Shaping a minibinder against an actinomycete regulatory protein

The surface covered by this binder, on a regulatory protein from Actinomycetes (possibly a single domain of it), was formed by helices and neighbouring loops. It offered an acidic edge, a partly nonpolar patch bordered by charged side chains, and a stretch containing histidine and proline with accessible backbone. All structures and binding effects described here came from computation, and none was measured.

Target sequence: MTVAPDRPAVALRHGRDLVSPELFERLTDFCAEEYGYERSLAERIMDEALAFVDVMGRTGEGMSPSRAVDPGWHTFRLHTEEYDAFCRTRYGRFVHHTPKSRYRDRATMADAVARIRAHGFSVDESLWGTRADCNEPACCGDGPCC

Starting binder, 76 residues: GMSFEDFLARLRELFEAQMREKGLNYDLRPLFDALRAAGADDYEALFEVLMKMRRRYPGIRFGAAFTALDDYFDAN

This is the structural model for those sequences.
Amino acid sequence: MTVAPDRPAVALRHGRDLVSPELFERLTDFCAEEYGYERSLAERIMDEALAFVDVMGRTGEGMSPSRAVDPGWHTFRLHTEEYDAFCRTRYGRFVHHTPKSRYRDRATMADAVARIRAHGFSVDESLWGTRADCNEPACCGDGPCC
Amino acid sequence: GMSFEDFLARLRELFEAQMREKGLNYDLRPLFDALRAAGADDYEALFEVLMKMRRRYPGIRFGAAFTALDDYFDAN
């Protein structure tokens, strides 16, 4: 029997879906202020960073965020009580923010994007540096990119 | 690699540029003393110093400092 699916099984998620709207707003405001971003850019960064942390926590696999996304991880890590609760509730362990040089088997940015997508998240590739036209300021998260 | 002194000089440049731009005149000695006391090879201690000391410097953005910390450890 051939069955043609009428619609996608699951709509793609965004990192902001992992936290309350109130926490997402606080993280976004903090990120925009501390890094000097326009708020819309900080929202995009926080979406990517939250998804990244979730995949790191669920898989335990070594990944590094892109230079553009890393500020979102710093932002969440700086909200220590919320970050600790998020990690322990979901993964039973703390997801450490560790410099790339401390990972033995690091994924490429393309590998990270693929893994995050595989877990049902939408991914903004311009923030991961995997787009061919990576000359937008958002690509680096701090001034001209590429 | 980047030396610890190169990292501290980078941080000083970042903070002094903001202070000039914003007309602020903070004493940065407590911050740099704490960073030196934390130790050149202890990422978590250095991160914690930046996190805690941020509250003593209202008006200064610390985002670039956290990025510089990561760059310092990635270079070594």

The binder met this surface with helices 3 and 4 and the loop between them. Below, residues belong to the binder unless identified as the target's. Each variant was built on, and compared with, the best design so far.

The first variant was E44->D/F66->L. In helix 3, E44 formed a salt bridge with target R77, and in helix 4, F66 lay against target H74 and L78. The pair came out behind in the prediction. The shorter aspartate hardly reached target R77, and leucine kept only target H74. Lost reach may have mattered in this setting, but neither swap was isolated.

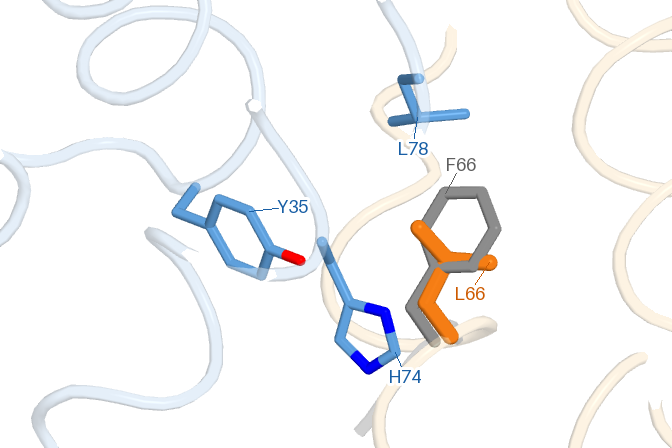
F66->L is shown with the old side chain in gray, the new one in orange, and target Y35, H74 and L78 in blue. Each close-up shows one of several predicted models, with close polar atoms joined by dashes; the description keeps to bonds found in a majority of the models.

R29->Q/I60->L changed a helix 2 residue with no lasting target contact and a loop residue that grazed target E34. It was predicted to be neutral, and the starting design stayed. Neither new side chain engaged the target, consistent with peripheral positions.

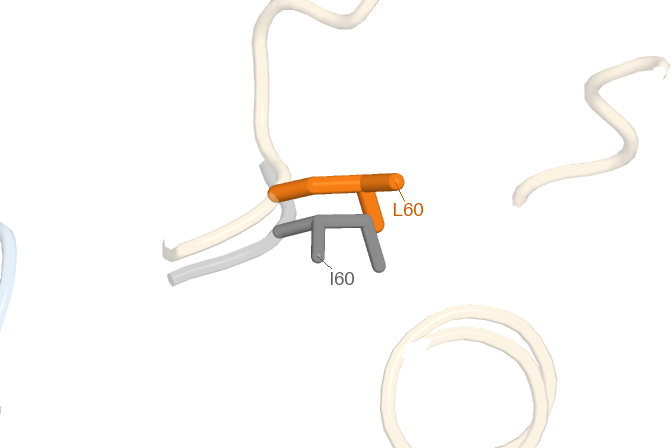
I60->L is shown, with no target residue close enough to draw.

Y43->F/F73->H altered two aromatics. Y43, in helix 3, hydrogen-bonded to target H97 and rested on target H97 and P99. F73, in helix 4, lay against target P99 and R102, its backbone bonding to target S101. The result was a predicted loss. Lacking the hydroxyl, F43 held no steady contact, and H73 kept only target P99, suggesting a looser grip on that loop.

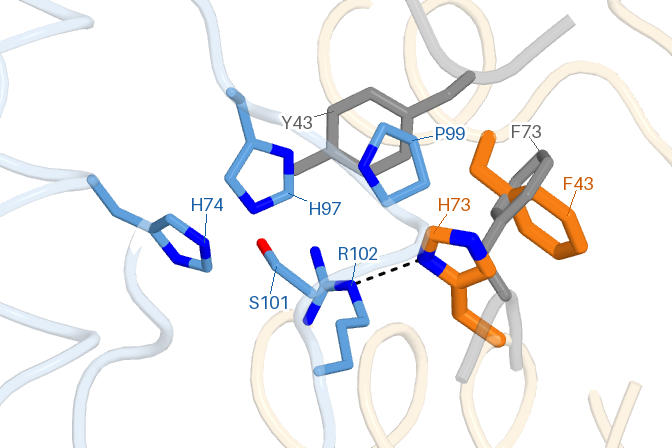
F73->H and Y43->F are shown with target H74, H97, P99, S101 and R102.

F66->L/D70->R/D74->N fell within helix 4. F66 covered target H74 and L78, D70 bonded to target H74 but sat near the target's own D70, and D74 paired with target K100 and bonded to nearby backbone. A predicted gain made this the best design so far. R70 formed a salt bridge with target D70 and bonded to the backbone of target T98 and P99. N74 bonded to the backbone of target S101, L66 kept target H74, and E48 gained a salt bridge to target R77. Turning repulsion into attraction plausibly helped, though the three swaps shared the credit.

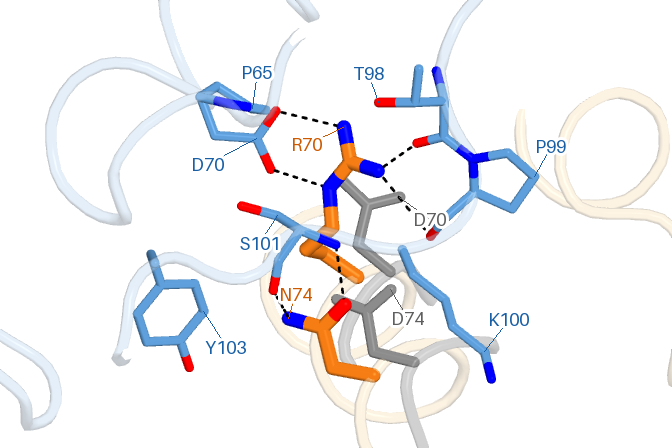
D70->R and D74->N are shown with target residues including D70, T98, P99, K100 and S101.

L14->I/R29->Q/L46->Q changed residues in helices 1, 2 and 3, none in regular contact with the target. The combination was predicted to be deleterious. The new residues also stayed off the interface, while E44 stopped resting on target H97, so any effect was probably indirect.

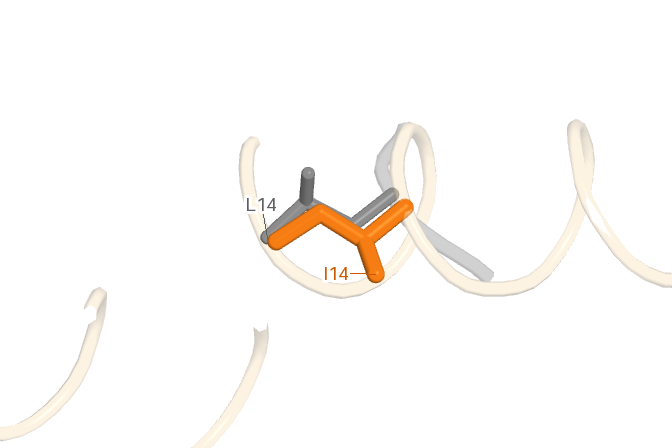
L14->I is shown, with no target residue within drawing range.

In L46->Q/I60->L, the original leucine lay off the interface and the isoleucine only brushed target E34. The predicted loss was large. Neither replacement held the target, yet E44 lost its packing on target H97, and R70 and F73 lost contacts with target P99. Altered packing within the binder may have shifted its helices.

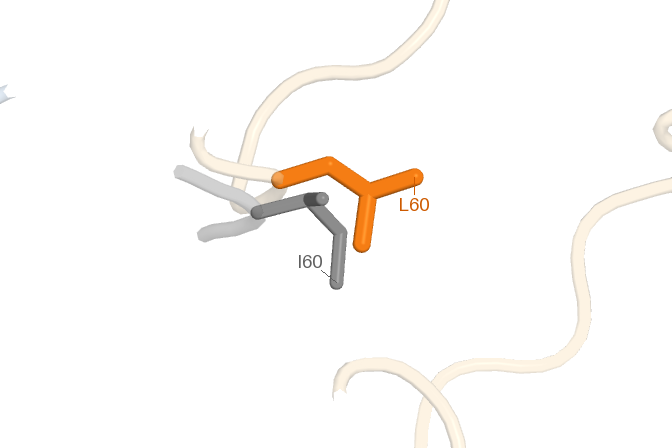
I60->L is shown without any nearby target residue.

Next came L14->I/E44->D/I60->L. Of these, only E44 was closely engaged, pairing with target R77 while bonding to and leaning on target H97. This variant came out far behind in the prediction. D44 kept a hydrogen bond to target H97 but lost the salt bridge, and F47 slipped off that histidine. In this combination, the shorter acid seemed unable to serve both partners.

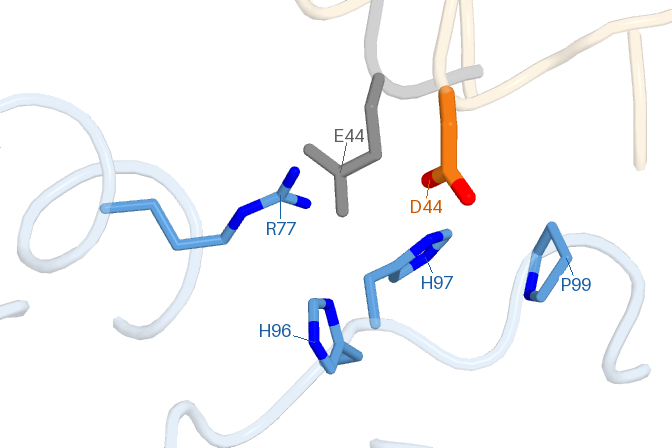
E44->D is shown with target R77, H96, H97 and P99.

M51->F/F62->H/N74->T spanned both interface helices. M51 rested on target L78, the backbone of F62 bonded to target E34, and N74 bonded to target S101. A large predicted loss followed. The binder could not be placed reliably, leaving no contacts to interpret. Crowding by a rigid ring at position 51 was one possible cause.

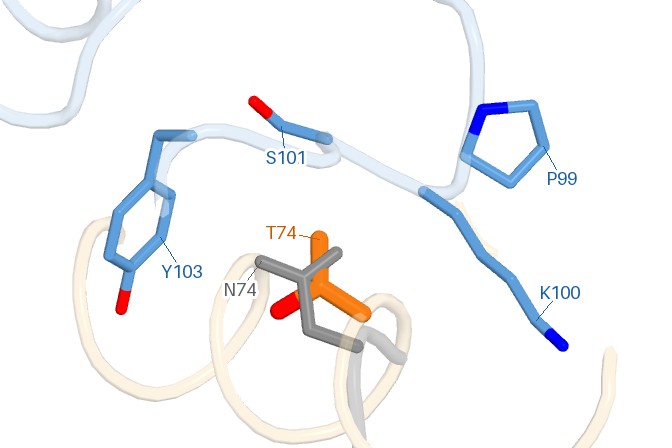
N74->T is shown laid onto the earlier design's pose, with target P99, K100, S101 and Y103.

Y43->P/R54->M/G63->I replaced a tyrosine touching target H74, H97 and P99, a helix 3 arginine that lay on target F30 and paired with target E34, and a helix 4 glycine bonded backbone to backbone with that glutamate. It was predicted to be strongly deleterious, and no dependable binding arrangement emerged. Each swap could have contributed, since proline can disturb a helix, methionine cannot form a salt bridge, and isoleucine needs room that glycine does not.

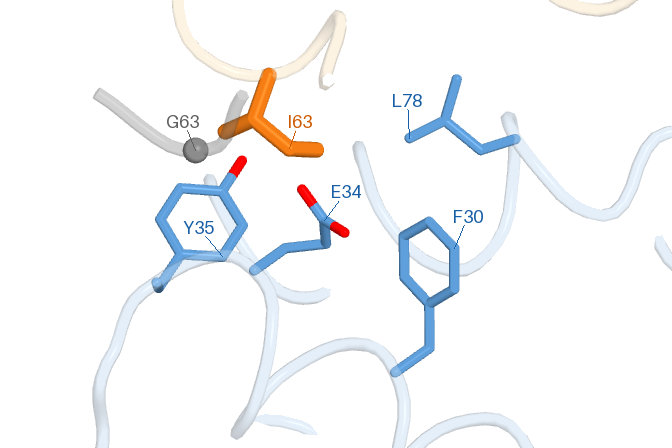
G63->I is shown with target F30, E34, Y35 and L78.

E44->D/M51->A shortened two helix 3 side chains, the first engaging target R77 and H97 and the second target L78. The variant came out ahead in the prediction and was carried forward. D44 kept the salt bridge, while A51 scarcely reached target L78. R70 moved toward target P65 and R67, giving up its salt bridge with target D70. Since E44->D had appeared in losing variants, the small alanine may have let the helix settle where aspartate could reach, although it was never tested alone.

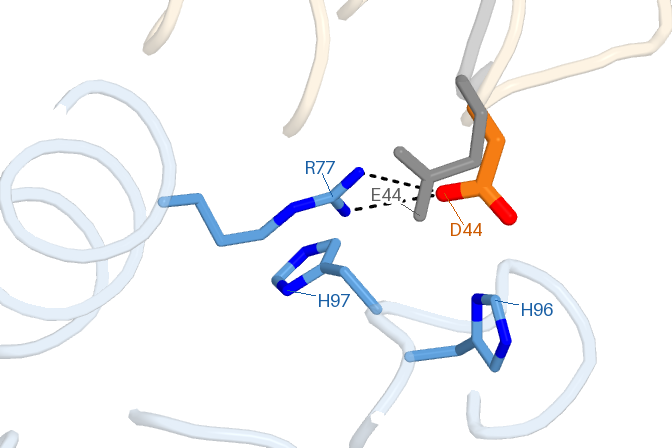
E44->D is shown beside target R77, H96 and H97.

D44->Y/A51->V/G63->I enlarged the residues that paired with target R77, skimmed target L78 and bonded to the backbone of target E34. The prediction was a large loss, with no trustworthy placement of the binder. Removing the acid and filling the space beside the glycine were both plausible causes.

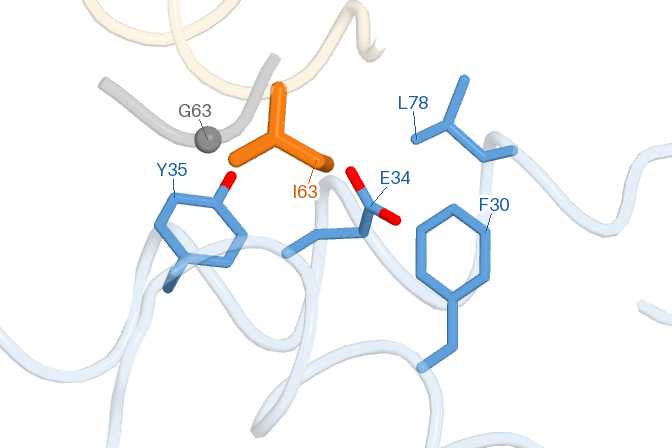
G63->I is shown among target F30, E34, Y35 and L78.

L14->I/L46->Q/K52->R involved one position in helix 1 and two in helix 3, all without persistent target contacts. It was predicted to be beneficial and became the best design so far. The new residues stayed off the target too, so contacts did not explain the gain. The first two swaps had lost alongside R29->Q on an earlier design, a reminder that a swap's value can depend on its company.

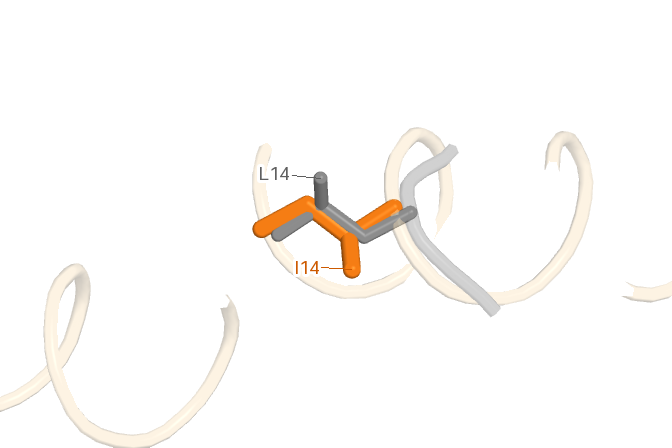
L14->I is shown, with no target residue near enough to include.

In F7->L/L66->Y/R70->D, F7 of helix 1 was off the interface and L66 touched target H74. R70 bonded to the backbone of target P65, lay along target R67 and D70, and paired with target D142. The prediction put this variant far behind. Y66 reached target L78 as well, but the restored aspartate again faced target D70, and Y43, D44 and R61 lost polar contacts. Renewed charge repulsion was a likely contributor.

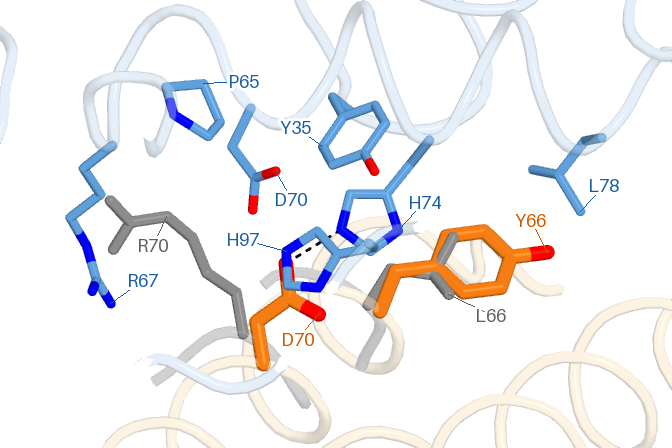
R70->D and L66->Y are shown with target residues including P65, R67, D70, H74 and L78.

F47->Y/I60->V/F73->I changed the helix 3 ring seated on target H74, R77 and L78, the loop residue grazing target E34, and the ring on target P99. The swaps brought a large predicted loss and left the binding geometry uncertain. A hydroxyl may have been hard to bury at position 47, or the branched isoleucine may have fitted the proline poorly.

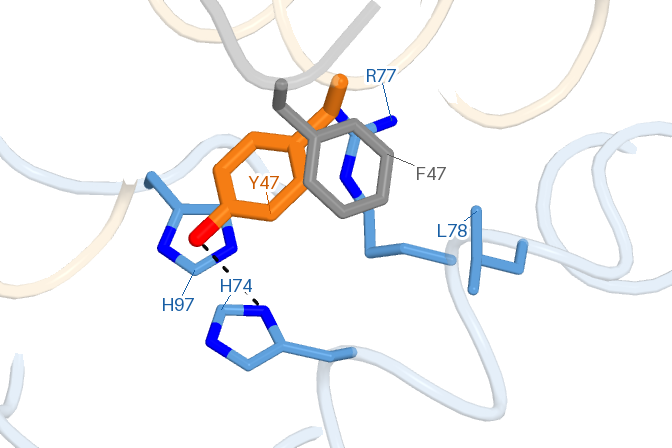
F47->Y is shown with target H74, R77, L78 and H97.

F62->A/F73->Y/N76->E altered two residues whose backbones bonded to the target, F62 to target E34 and the terminal N76 to target S101, along with the ring on target P99. It was predicted to be highly deleterious. A62 preserved its backbone bond, but Y73 left target P99 and E76 merely brushed target R104. The binder's tail appeared to have lost its hold, and removing the F62 ring may also have affected the fold.

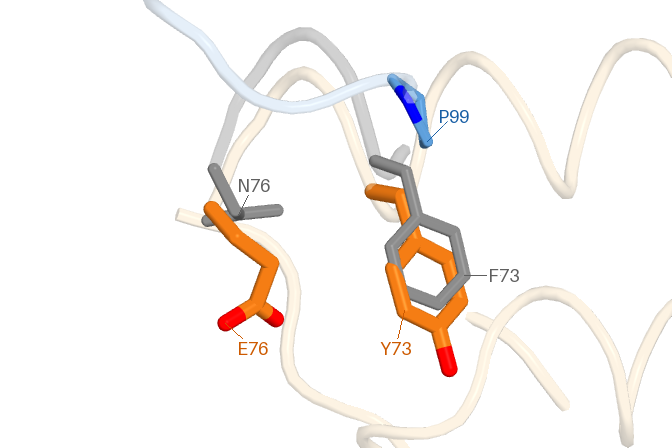
F73->Y and N76->E are shown with target P99.

D44->T/R61->F/R70->A replaced three charged residues. D44 engaged target R77 and H96, the loop residue R61 paired with target E33, and R70 paired with target D142. This variant fell far behind in the prediction. No convincing bound arrangement was found, perhaps because these spaced charges had helped orient the binder.

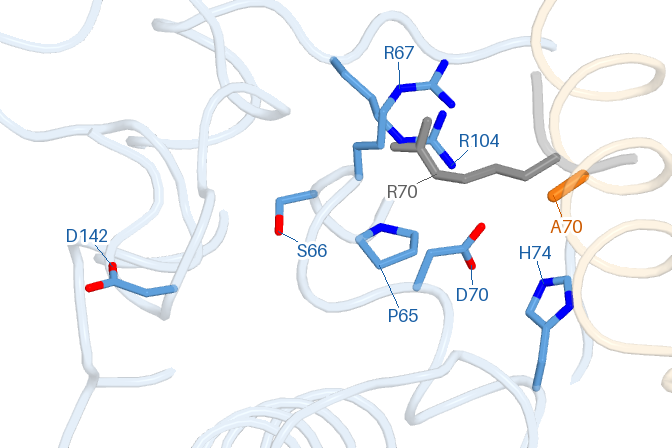
R70->A is shown with target residues including P65, R67, D70 and D142.

In Y43->S/G63->H/T67->Y, Y43 had contacted target H74 and H97, G63 had bonded to target E34, and T67 of helix 4 had lightly touched target Y35 and R67. The predicted loss was large, and the binder's position was unresolved. Losing the tyrosine at 43 while adding bulk where helix 4 approached the target could have spoiled the fit.

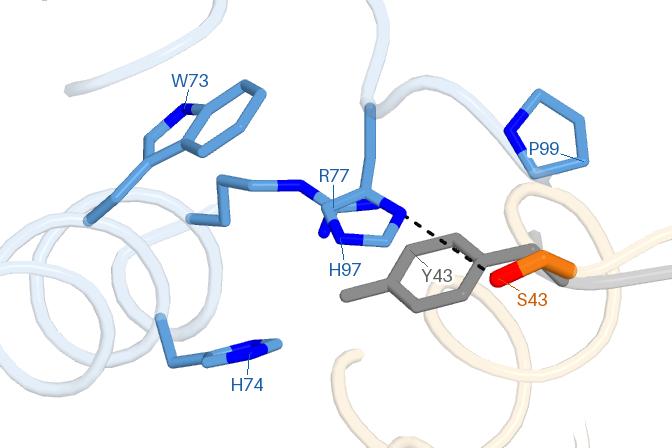
Y43->S is shown with target W73, H74, R77, H97 and P99.

The best design overall carried L14->I/E44->D/L46->Q/M51->A/K52->R/F66->L/D70->R/D74->N. It came out far ahead of the start in the prediction, with a confidently modelled interface.

Final sequence: GMSFEDFLARLREIFEAQMREKGLNYDLRPLFDALRAAGADDYDAQFEVLARMRRRYPGIRFGAALTALRDYFNAN

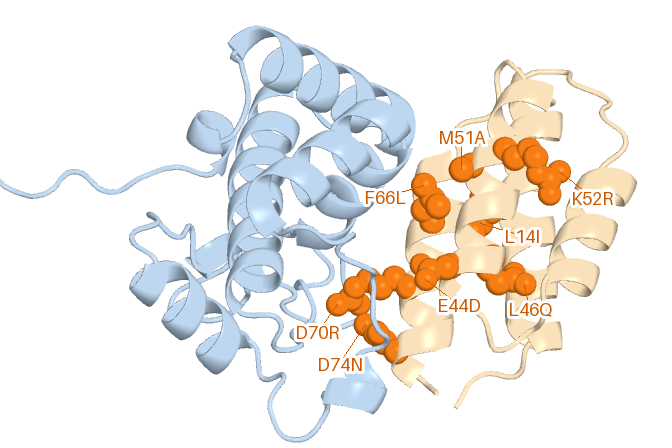
The final complex is shown with the target in pale blue, the binder in pale orange, and side chains that differ from the start as orange spheres.

On helix 3, the predictions favored tyrosine at 43 against target H74 and H97, phenylalanine at 47 on target H74, R77 and L78, and acids at 44 and 48 facing target R77. Aspartate at 44 came out ahead only together with alanine at 51. At the acidic edge formed by target E33 and E34, the favored designs kept arginines at 54 and 61 and glycine at 63. Further along helix 4, they had leucine at 66, arginine at 70 near target D70 and D142, an unvaried aspartate at 71 facing target R67, and phenylalanine at 73 on target P99, with asparagines at 74 and 76 beside target K100 and S101.

The predictions disfavored variants with bulk at 63, an acid at 70, or replacements for the rings at 43, 47, 62 and 73, even conservative ones. Because every variant combined swaps, these preferences described combinations more firmly than single residues.